Scientist: A loop methionine stands out in this site on small ribosomal subunit protein uS8 from Anaeromyxobacter sp., and the binder is an antibody Fv.

The target is MSFTDPIGDMLTRIRNASSARHEKVLVPASRLKVRIAEVLREEGFIKDFVLHEDGVQGAITIVLKYSADREPAISDIKRVSKPGLRRYVATDSIPRVLNGMGVAILSTSKGVMVDREARKQKVGGELICTVW

The starting design is VH: QVQLVQSGAEVKKPGASVKVSCKAFGYTFKKDAMHWVRQAPGQGLEWVGWIKLSFPRTKYAQKFQGRVTMTRDTSISTAYMELSRLRSDDTAVYYCARVYFDDDDNMNVVWGQGTMVTVSS VL: DIQMTQSPSSVSASVGDRVTIACRASQDIYNYLNWYQQRPGKAPQLLIYAAKNLESGVPSRFSGSGSGTDFTLTINSLQPEDFATYYCQQFYELDATFGGGTKLEIK

A model of the two together, with the target as the first chain:
């Protein structure tokens, strides 16, 4: 059910669509999901996204990214903090994902950002997911 | 066991380009990158860049930006480094080094044998 | 770019000696530092990763310490095969820069 972990639902849809080599994936919109999509685009894991603000909740169309030989830009995307088991990290405990080949995405008091930006700003927060 | 075999030595004139290959043998982890490192005669190690092998995302050292291109061909397990507009100070041994992580995220590095590139008029 | 400074640039020592090589980063790199050994005419080999972890097959006379900006490689009771050049490398940023190297020579 989506009410148990809406962010986990988004990440699962992206993972499944990437594995299936789909060009796009549709997810229900939220402010946090939009910020996650922005980070994914900035880091080069997705090509783009479009926010559709029609209807009650709205939707995000995520445009997936592939190489010329059809390999997905996302190798894996993993939910870390969950509603039933939240994961918070201090600045010195923020993980490095595969020596920088991937990123950790955090929700901090200063916004949603990747691990290297959180270390630069010296903030910790909730460890949302890792992507590589 | 991963082994890396590089292409043979090259002699080039200033202004030319060189393309060094690095072929991987053995079991291949999906969590890996190919690094390129050079060493001029009598000098230290200099990082040139890396390429993610599953998806060709690259990062180049600023010194080489605009002159280096790293590619890979997954069908033959081979990575490439091409350096253009060669100068005499590009004379060096060029190494490929495969960096991979096991399931416990322990880092492992395997080096190729090196490729001597000599740039002389 | 993160600048990595090694000291000393060379050291002369005898078999059985204890040698310490320092590496300093221009900014906090936490524990994201590797040490490599390079024997003459050979490719470098990973010795220590993440500041303190010995690579498989590395003798226990090698140890790494430090975090943040200051790191040390220590070799207890030098052996003849330890005379080589040692490099530190940061892997905190995507640009994986090396220190200038420390050549360890037999006295």
């Amino acid at each position: 059910m989506s009410f148990t972990d809406p962010i986990g639902d988004m990440l699962t849809r992206i993972r499944n669509a990437s594995s299936a080599r789909h060009e796009k994936v549709l997810v229900p919109a939220s402010r946090l999901k939009v910020r996650i999509a922005e980070v994914l685009r900035e880091e080069g894991f997705i090509k783009d996204f479009v926010l559709h603000e029609d209807g009650v909740q709205g939707a995000i169309t995520i445009v997936l990214k592939y190489s010329a030989d059809r390999e997905p830009a996302i190798s894996d995307i993993k939910r870390v903090s969950k509603p039933g088991l939240r994961r918070y990290v201090a600045t010195d405990s923020i993980p490095r994902v595969l020596n920088g080949m991937g990123v950790a995405i955090l929700s901090t008091s200063k916004g949603v950002m990747v691990d290297r930006e959180a270390r630069k700003q010296k903030v910790g927060g909730e460890l949302i997911c890792t992507v590589w | 066991q991963v082994q890396l075999v590089q292409s043979g030595a090259e002699v080039k004139k200033p202004g030319a380009s060189v393309k060094v290959s690095c072929k991987a043998f053995g079991y291949t982890f999906k969590k890996d990158a190919m690094h390129w490192v050079r060493q001029a005669p009598g000098q230290g190690l200099e990082w040139v860049g890396w390429i993610k092998l599953s998806f060709p995302r690259t990062k180049y050292a600023q010194k080489f930006q605009g002159r280096v291109t790293m590619t890979r061909d997954t069908s033959i397990s081979t990575a490439y480094m091409e350096l253009s507009r060669l100068r005499s100070d590009d004379t060096a041994v060029y190494y490929c080094a495969r960096v991979y992580f096991d399931d416990d995220d322990n880092m492992n590095v395997v080096w190729g044998q090196g490729t001597m590139v000599t740039v002389s008029s | 770019d993160i600048q990595m400074t090694q000291s000393p640039s060379s050291v002369s020592a005898s078999v059985g000696d204890r040698v310490t090589i320092a590496c300093r980063a221009s900014q906090d790199i936490y524990n994201y530092l590797n040490w490599y050994q390079q024997r003459p005419g050979k490719a470098p080999q990973l010795l220590i990763y993440a500041a303190k972890n010995l690579e498989s097959g590395v003798p226990s006379r090698f140890s790494g310490s430090g975090s943040g900006t200051d790191f040390t490689l220590t070799i207890n009771s030098l052996q003849p095969e330890d005379f080589a050049t040692y490099y530190c490398q940061q892997f905190y940023e995507l640009d994986a820069t090396f220190g200038g190297g420390t050549k360890l020579e037999i006295k």

How do they meet?

Colleague: Every structure here is predicted, and each outcome comes from comparing computed interfaces, not from measurement. Numbering runs sequentially along each chain, and residues not marked heavy or light are the target's. The methionine, M101, is surrounded by heavy A33, W50 and K52. Heavy CDR-H2 lies along target residues K65 to A73, while the light chain reaches target D92, R96 and N99.

Scientist: What does heavy P56I, in CDR-H2, do in the first round?

Colleague: The modelled interaction gets much weaker. The proline rests against S67, and with isoleucine no reliable pose emerges. Proline's rigid backbone may hold this loop in shape.

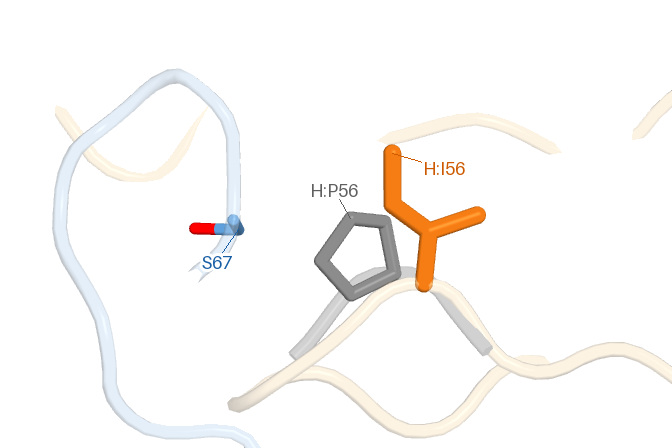
Heavy P56I near target S67, with the old side chain gray, the new one orange and target residues blue. Here and below, any dashes link polar atoms that lie close in one sampled model; only those that persist from model to model count as bonds in the text.

Scientist: What about heavy K31I and S54H with light Y92W?

Colleague: They are predicted to diminish binding sharply. Originally, heavy K31 lies against L98 and W132, heavy S54 hydrogen-bonds to S75, and light Y92 meets R96 and R119. The variant cannot be placed with confidence. Larger rings may crowd the interface, but no single change can be blamed.

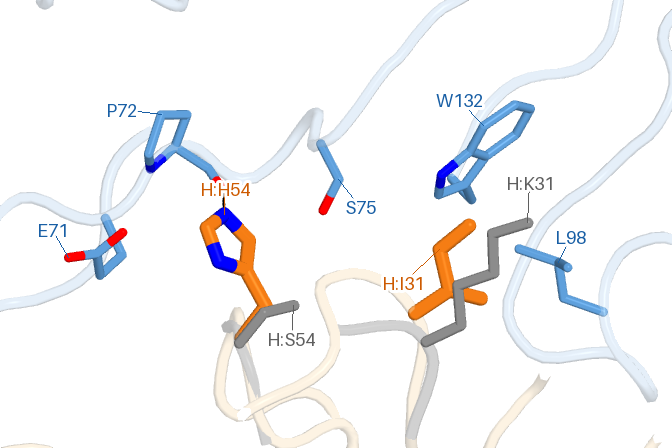
Heavy S54H and K31I with target S75, L98 and W132.

Scientist: And heavy D105N, in CDR-H3?

Colleague: Predicted binding stays about level. Neither side chain holds a contact, so the charge seems unimportant. A salt bridge appears between light D28 and target K122, but the start remains the running best.

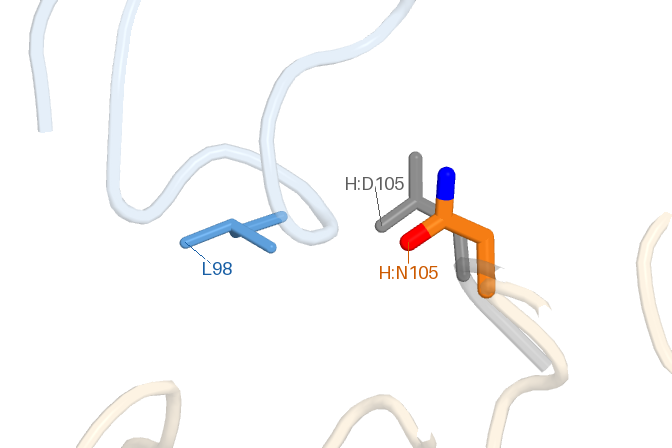
Heavy D105N with target L98.

Scientist: How does heavy F55L fare?

Colleague: It greatly weakens the modelled interaction. The phenylalanine ring touches K65, Y66, S67, P72 and A73, whereas leucine yields no dependable pose. This patch probably needs a broad, flat ring, and hydrophobicity alone seems insufficient.

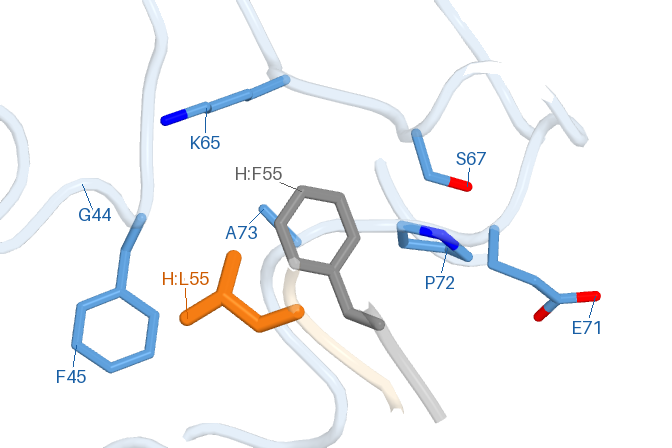
Heavy F55L with target K65, S67, P72 and A73.

Scientist: Suppose heavy V109T comes with light L94E and D95S?

Colleague: The modelled interaction is essentially unchanged. None of these CDR3 positions steadily touches the target before or after, although heavy W50 loses its contact with M101.

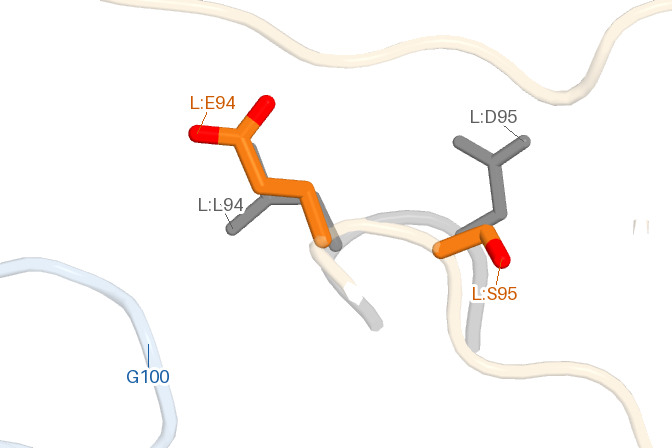
Light L94E and D95S with target G100.

Scientist: What follows from heavy F55Y and N106L with light N31K?

Colleague: The modelled interaction gets stronger, and all three enter the running best. Heavy Y55 keeps a ring against Y66, S67, P72 and A73 but leaves K65, and heavy R57 loses its hydrogen bond to the M101 backbone. The other two positions make no steady contact, so the contacts don't explain the gain.

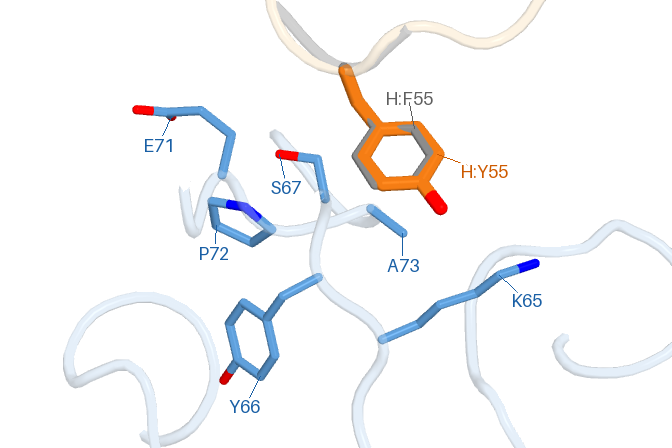
Heavy F55Y with target K65, Y66, S67, P72 and A73.

Scientist: And reversing two of those, heavy Y55F and L106N, while adding light L94E?

Colleague: That is predicted to diminish binding. The ring keeps its partners, but light L94, now resting on G100, becomes a glutamate that only grazes R96 and G100. Heavy K52 also leaves W132, and heavy F101 leaves N99. Lost packing may outweigh the hydrogen bonds gained elsewhere.

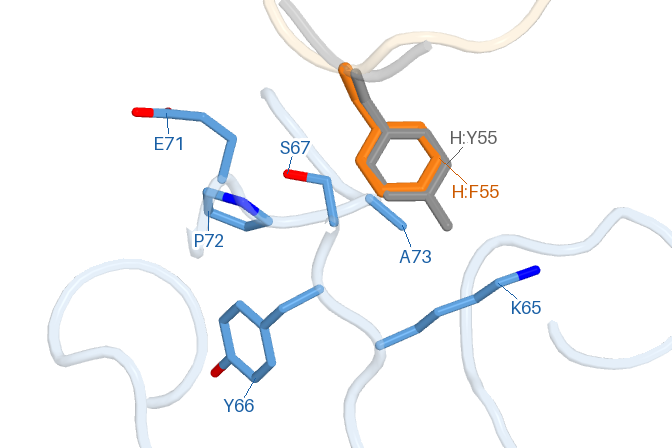
Heavy Y55F with target Y66, S67, P72 and A73.

Scientist: What does heavy M107H do in CDR-H3?

Colleague: It leaves predicted binding much the same. Both side chains merely brush N99, suggesting a peripheral position.

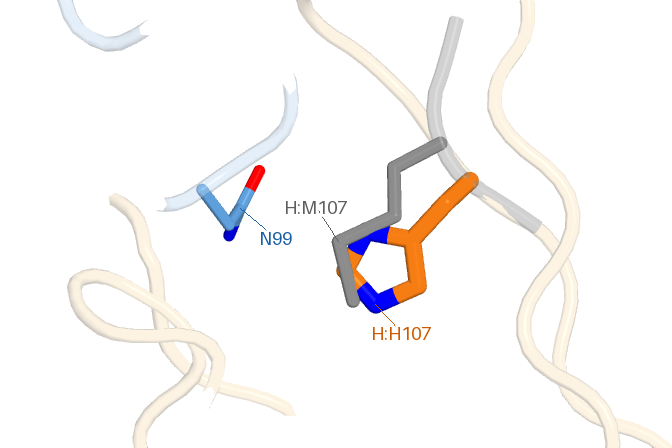
Heavy M107H with target N99.

Scientist: How about heavy W50L with light Y92D and L94N?

Colleague: The modelled interaction holds steady. Light D92 forms a salt bridge with R96 in place of the tyrosine's packing against R119. Meanwhile, heavy L50 loses M101, light N94 loses G100, and hydrogen bonds to S75 disappear. Gains and losses may cancel.

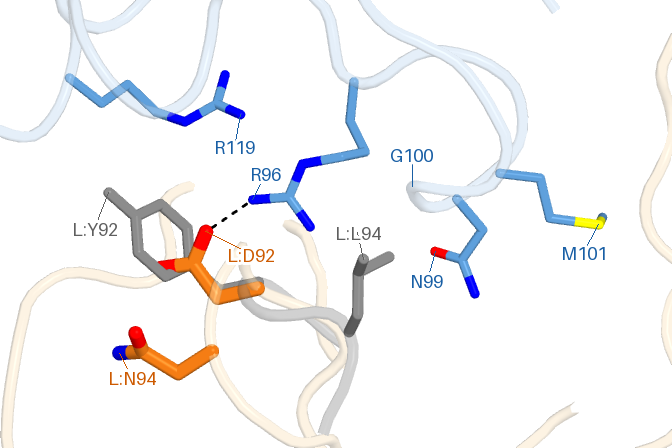
Light Y92D and L94N with target R96, G100 and R119.

Scientist: And heavy Y55F by itself?

Colleague: Predicted binding hardly moves. Phenylalanine covers the same patch plus K65, so the hydroxyl looks dispensable. That suggests the accompanying changes matter in the earlier rounds that swap these rings. Tyrosine stays in the running best.

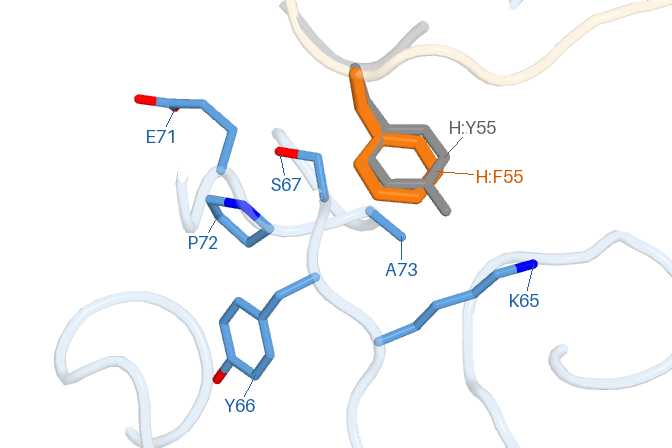
Heavy Y55F with target K65, Y66, S67, P72 and A73.

Scientist: What happens with heavy K30V and K52I plus light F91L?

Colleague: The modelled interaction becomes far weaker, leaving no trustworthy pose. In the running best, both lysines lie against W132, heavy K52 also touches M101 and hydrogen-bonds to S75, and light F91 meets R96 and N99. Shorter, branched side chains may lack the reach, though the effects aren't separated.

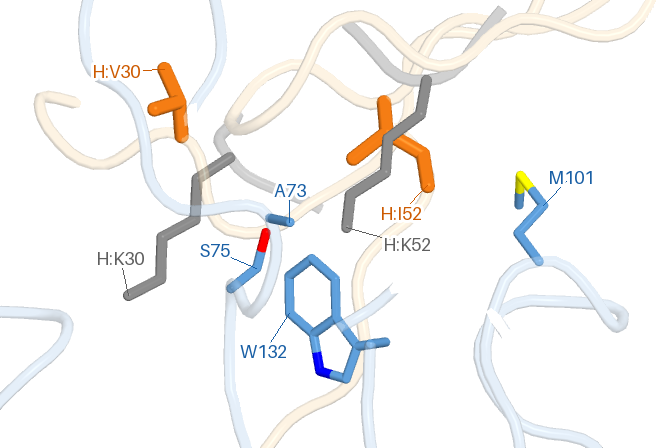
Heavy K52I and K30V with target S75, M101 and W132.

Scientist: And heavy K31Y and D32I with light Y30H?

Colleague: These CDR1 changes are predicted to diminish binding greatly. Beforehand, heavy K31 touches L98 and W132, heavy D32 skims M101, and light Y30 sits against target D92. Afterwards the pose is too uncertain to read. Both rounds replacing heavy K31 go badly, which hints at its importance without isolating it.

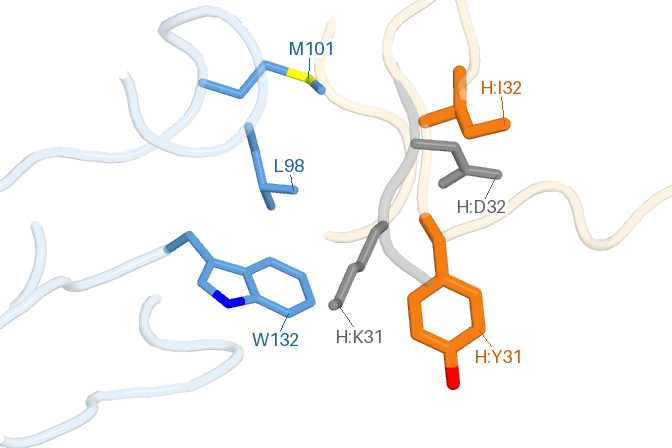
Heavy K31Y and D32I with target L98, M101 and W132.

Scientist: What about light L94G, in CDR-L3?

Colleague: There is little difference in the modelled interaction. Leucine's contact with G100 goes, and glycine only brushes R96. Neighbouring light E93 gains a salt bridge with R119, perhaps offsetting the losses. The leucine stays.

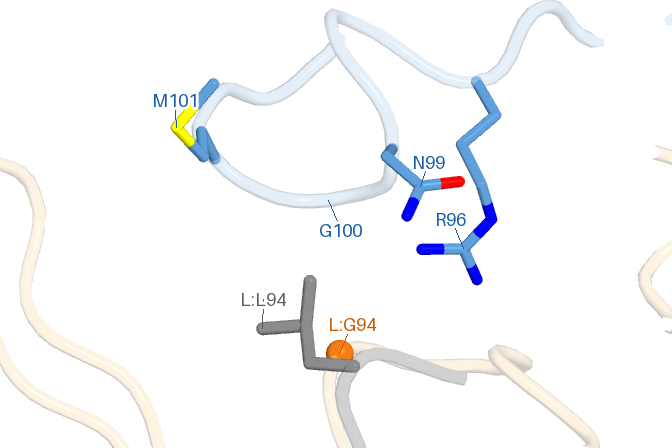
Light L94G with target R96, N99 and G100.

Scientist: How do heavy K30I and light F91E and L94T fare together?

Colleague: Predicted binding is about the same. Heavy I30 still touches W132, and light T94 still touches G100. Light E91 keeps the backbone hydrogen bond to R96 and trades packing against N99 for a hydrogen bond. Keeping the same partners may explain the tolerance.

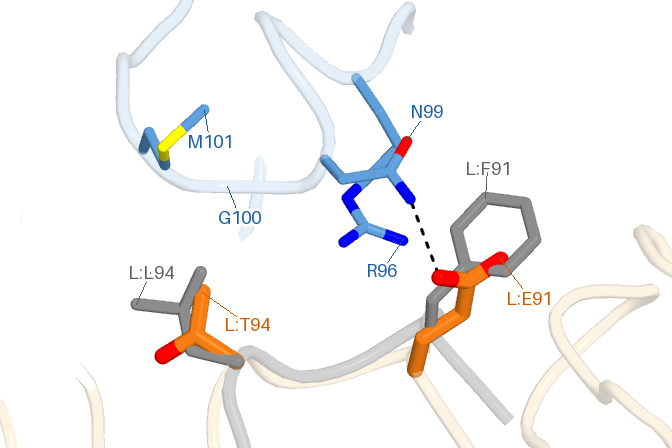
Light F91E and L94T with target R96, N99 and G100.

Scientist: And heavy K52A, Y55F and M107L?

Colleague: The modelled interaction gets weaker. Alanine barely reaches M101 and loses the lysine's contacts with S75 and W132. The ring swap is neutral alone, and heavy residue 107 only grazes N99 either way, so losing the lysine is the likeliest cause.

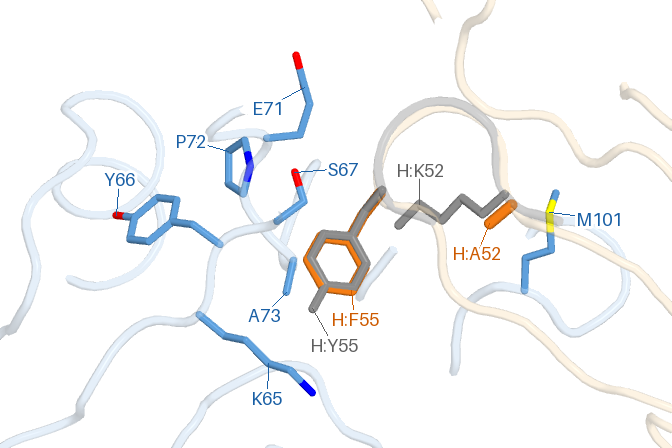
Heavy Y55F and K52A with target Y66, P72, A73 and M101.

Scientist: What does heavy A33W do in CDR-H1?

Colleague: It is predicted to boost binding and joins the running best. Alanine touches only M101, while tryptophan spans L98 and M101. Heavy H35 and V99 also close in on the target methionine, although heavy S54 loses its bond to S75. The large ring probably fills spare room over this hydrophobic patch.

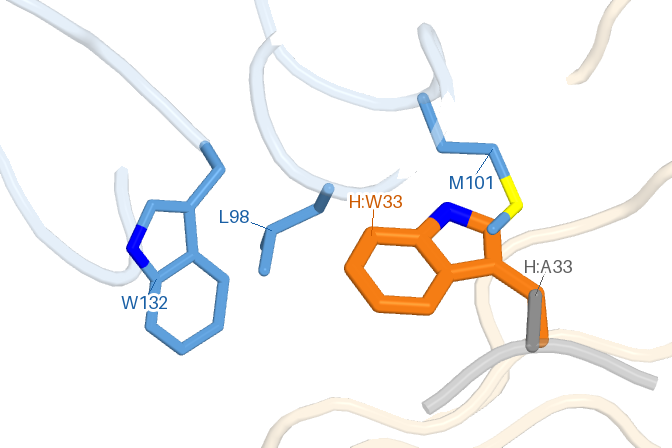
Heavy A33W with target L98, M101 and W132.

Scientist: What about light E93D, L94G and D95L?

Colleague: The modelled interaction strengthens, and all three are kept. Light L94, by now against R116, gives way to a glycine whose backbone hydrogen-bonds to that of N99. Light residue 93 shifts from grazing R96 to grazing N99 and G100, and light residue 95 still has no steady contact. Light F91 gains a backbone bond to N99 and touches M101, which heavy H35 and V99 release. Glycine's flexibility may let the loop settle, but it is neutral alone in an earlier design, so the credit goes to the set.

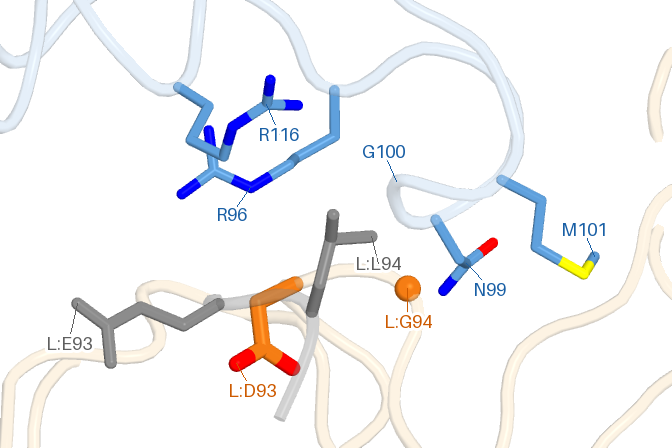
Light L94G and E93D with target R96, N99, G100 and R116.

Scientist: Which design is best overall?

Colleague: That one, with a modelled interaction far stronger than the start's and a confidently predicted interface. It carries heavy A33W, F55Y and N106L, and light N31K, E93D, L94G and D95L.

Its sequence is VH: QVQLVQSGAEVKKPGASVKVSCKAFGYTFKKDWMHWVRQAPGQGLEWVGWIKLSYPRTKYAQKFQGRVTMTRDTSISTAYMELSRLRSDDTAVYYCARVYFDDDDLMNVVWGQGTMVTVSS VL: DIQMTQSPSSVSASVGDRVTIACRASQDIYKYLNWYQQRPGKAPQLLIYAAKNLESGVPSRFSGSGSGTDFTLTINSLQPEDFATYYCQQFYDGLATFGGGTKLEIK

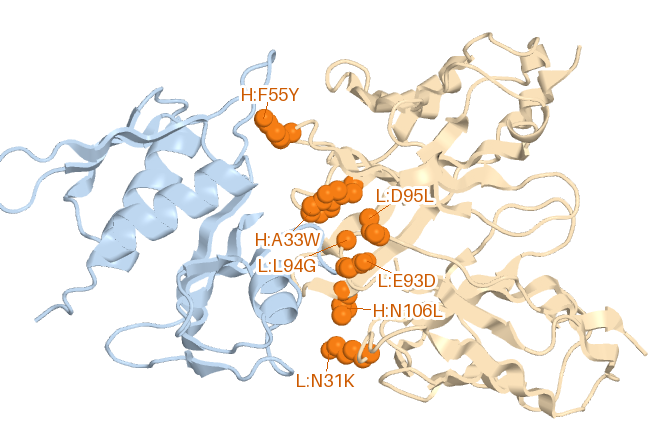
The final complex, with the target pale blue, the binder pale orange and side chains that differ from the start as orange spheres.

Scientist: So what does this target want from a binder?

Colleague: The predictions favor two aromatic anchors: tryptophan at heavy 33 over L98, M101 and W132, and tyrosine or phenylalanine at heavy 55 against Y66, S67, P72 and A73, with proline at heavy 56. They also appear to favor lysines at heavy 31 and 52, whose long side chains lie against W132, the latter also bonding to S75. In the light chain, they favor a CDR-L3 whose backbone bonds to target R96 and N99, here with glycine at light 94.

Avoid leucine at heavy 55 and isoleucine at heavy 56. Be wary, too, of replacing those two lysines with hydrophobic residues, although that evidence comes only from combined changes.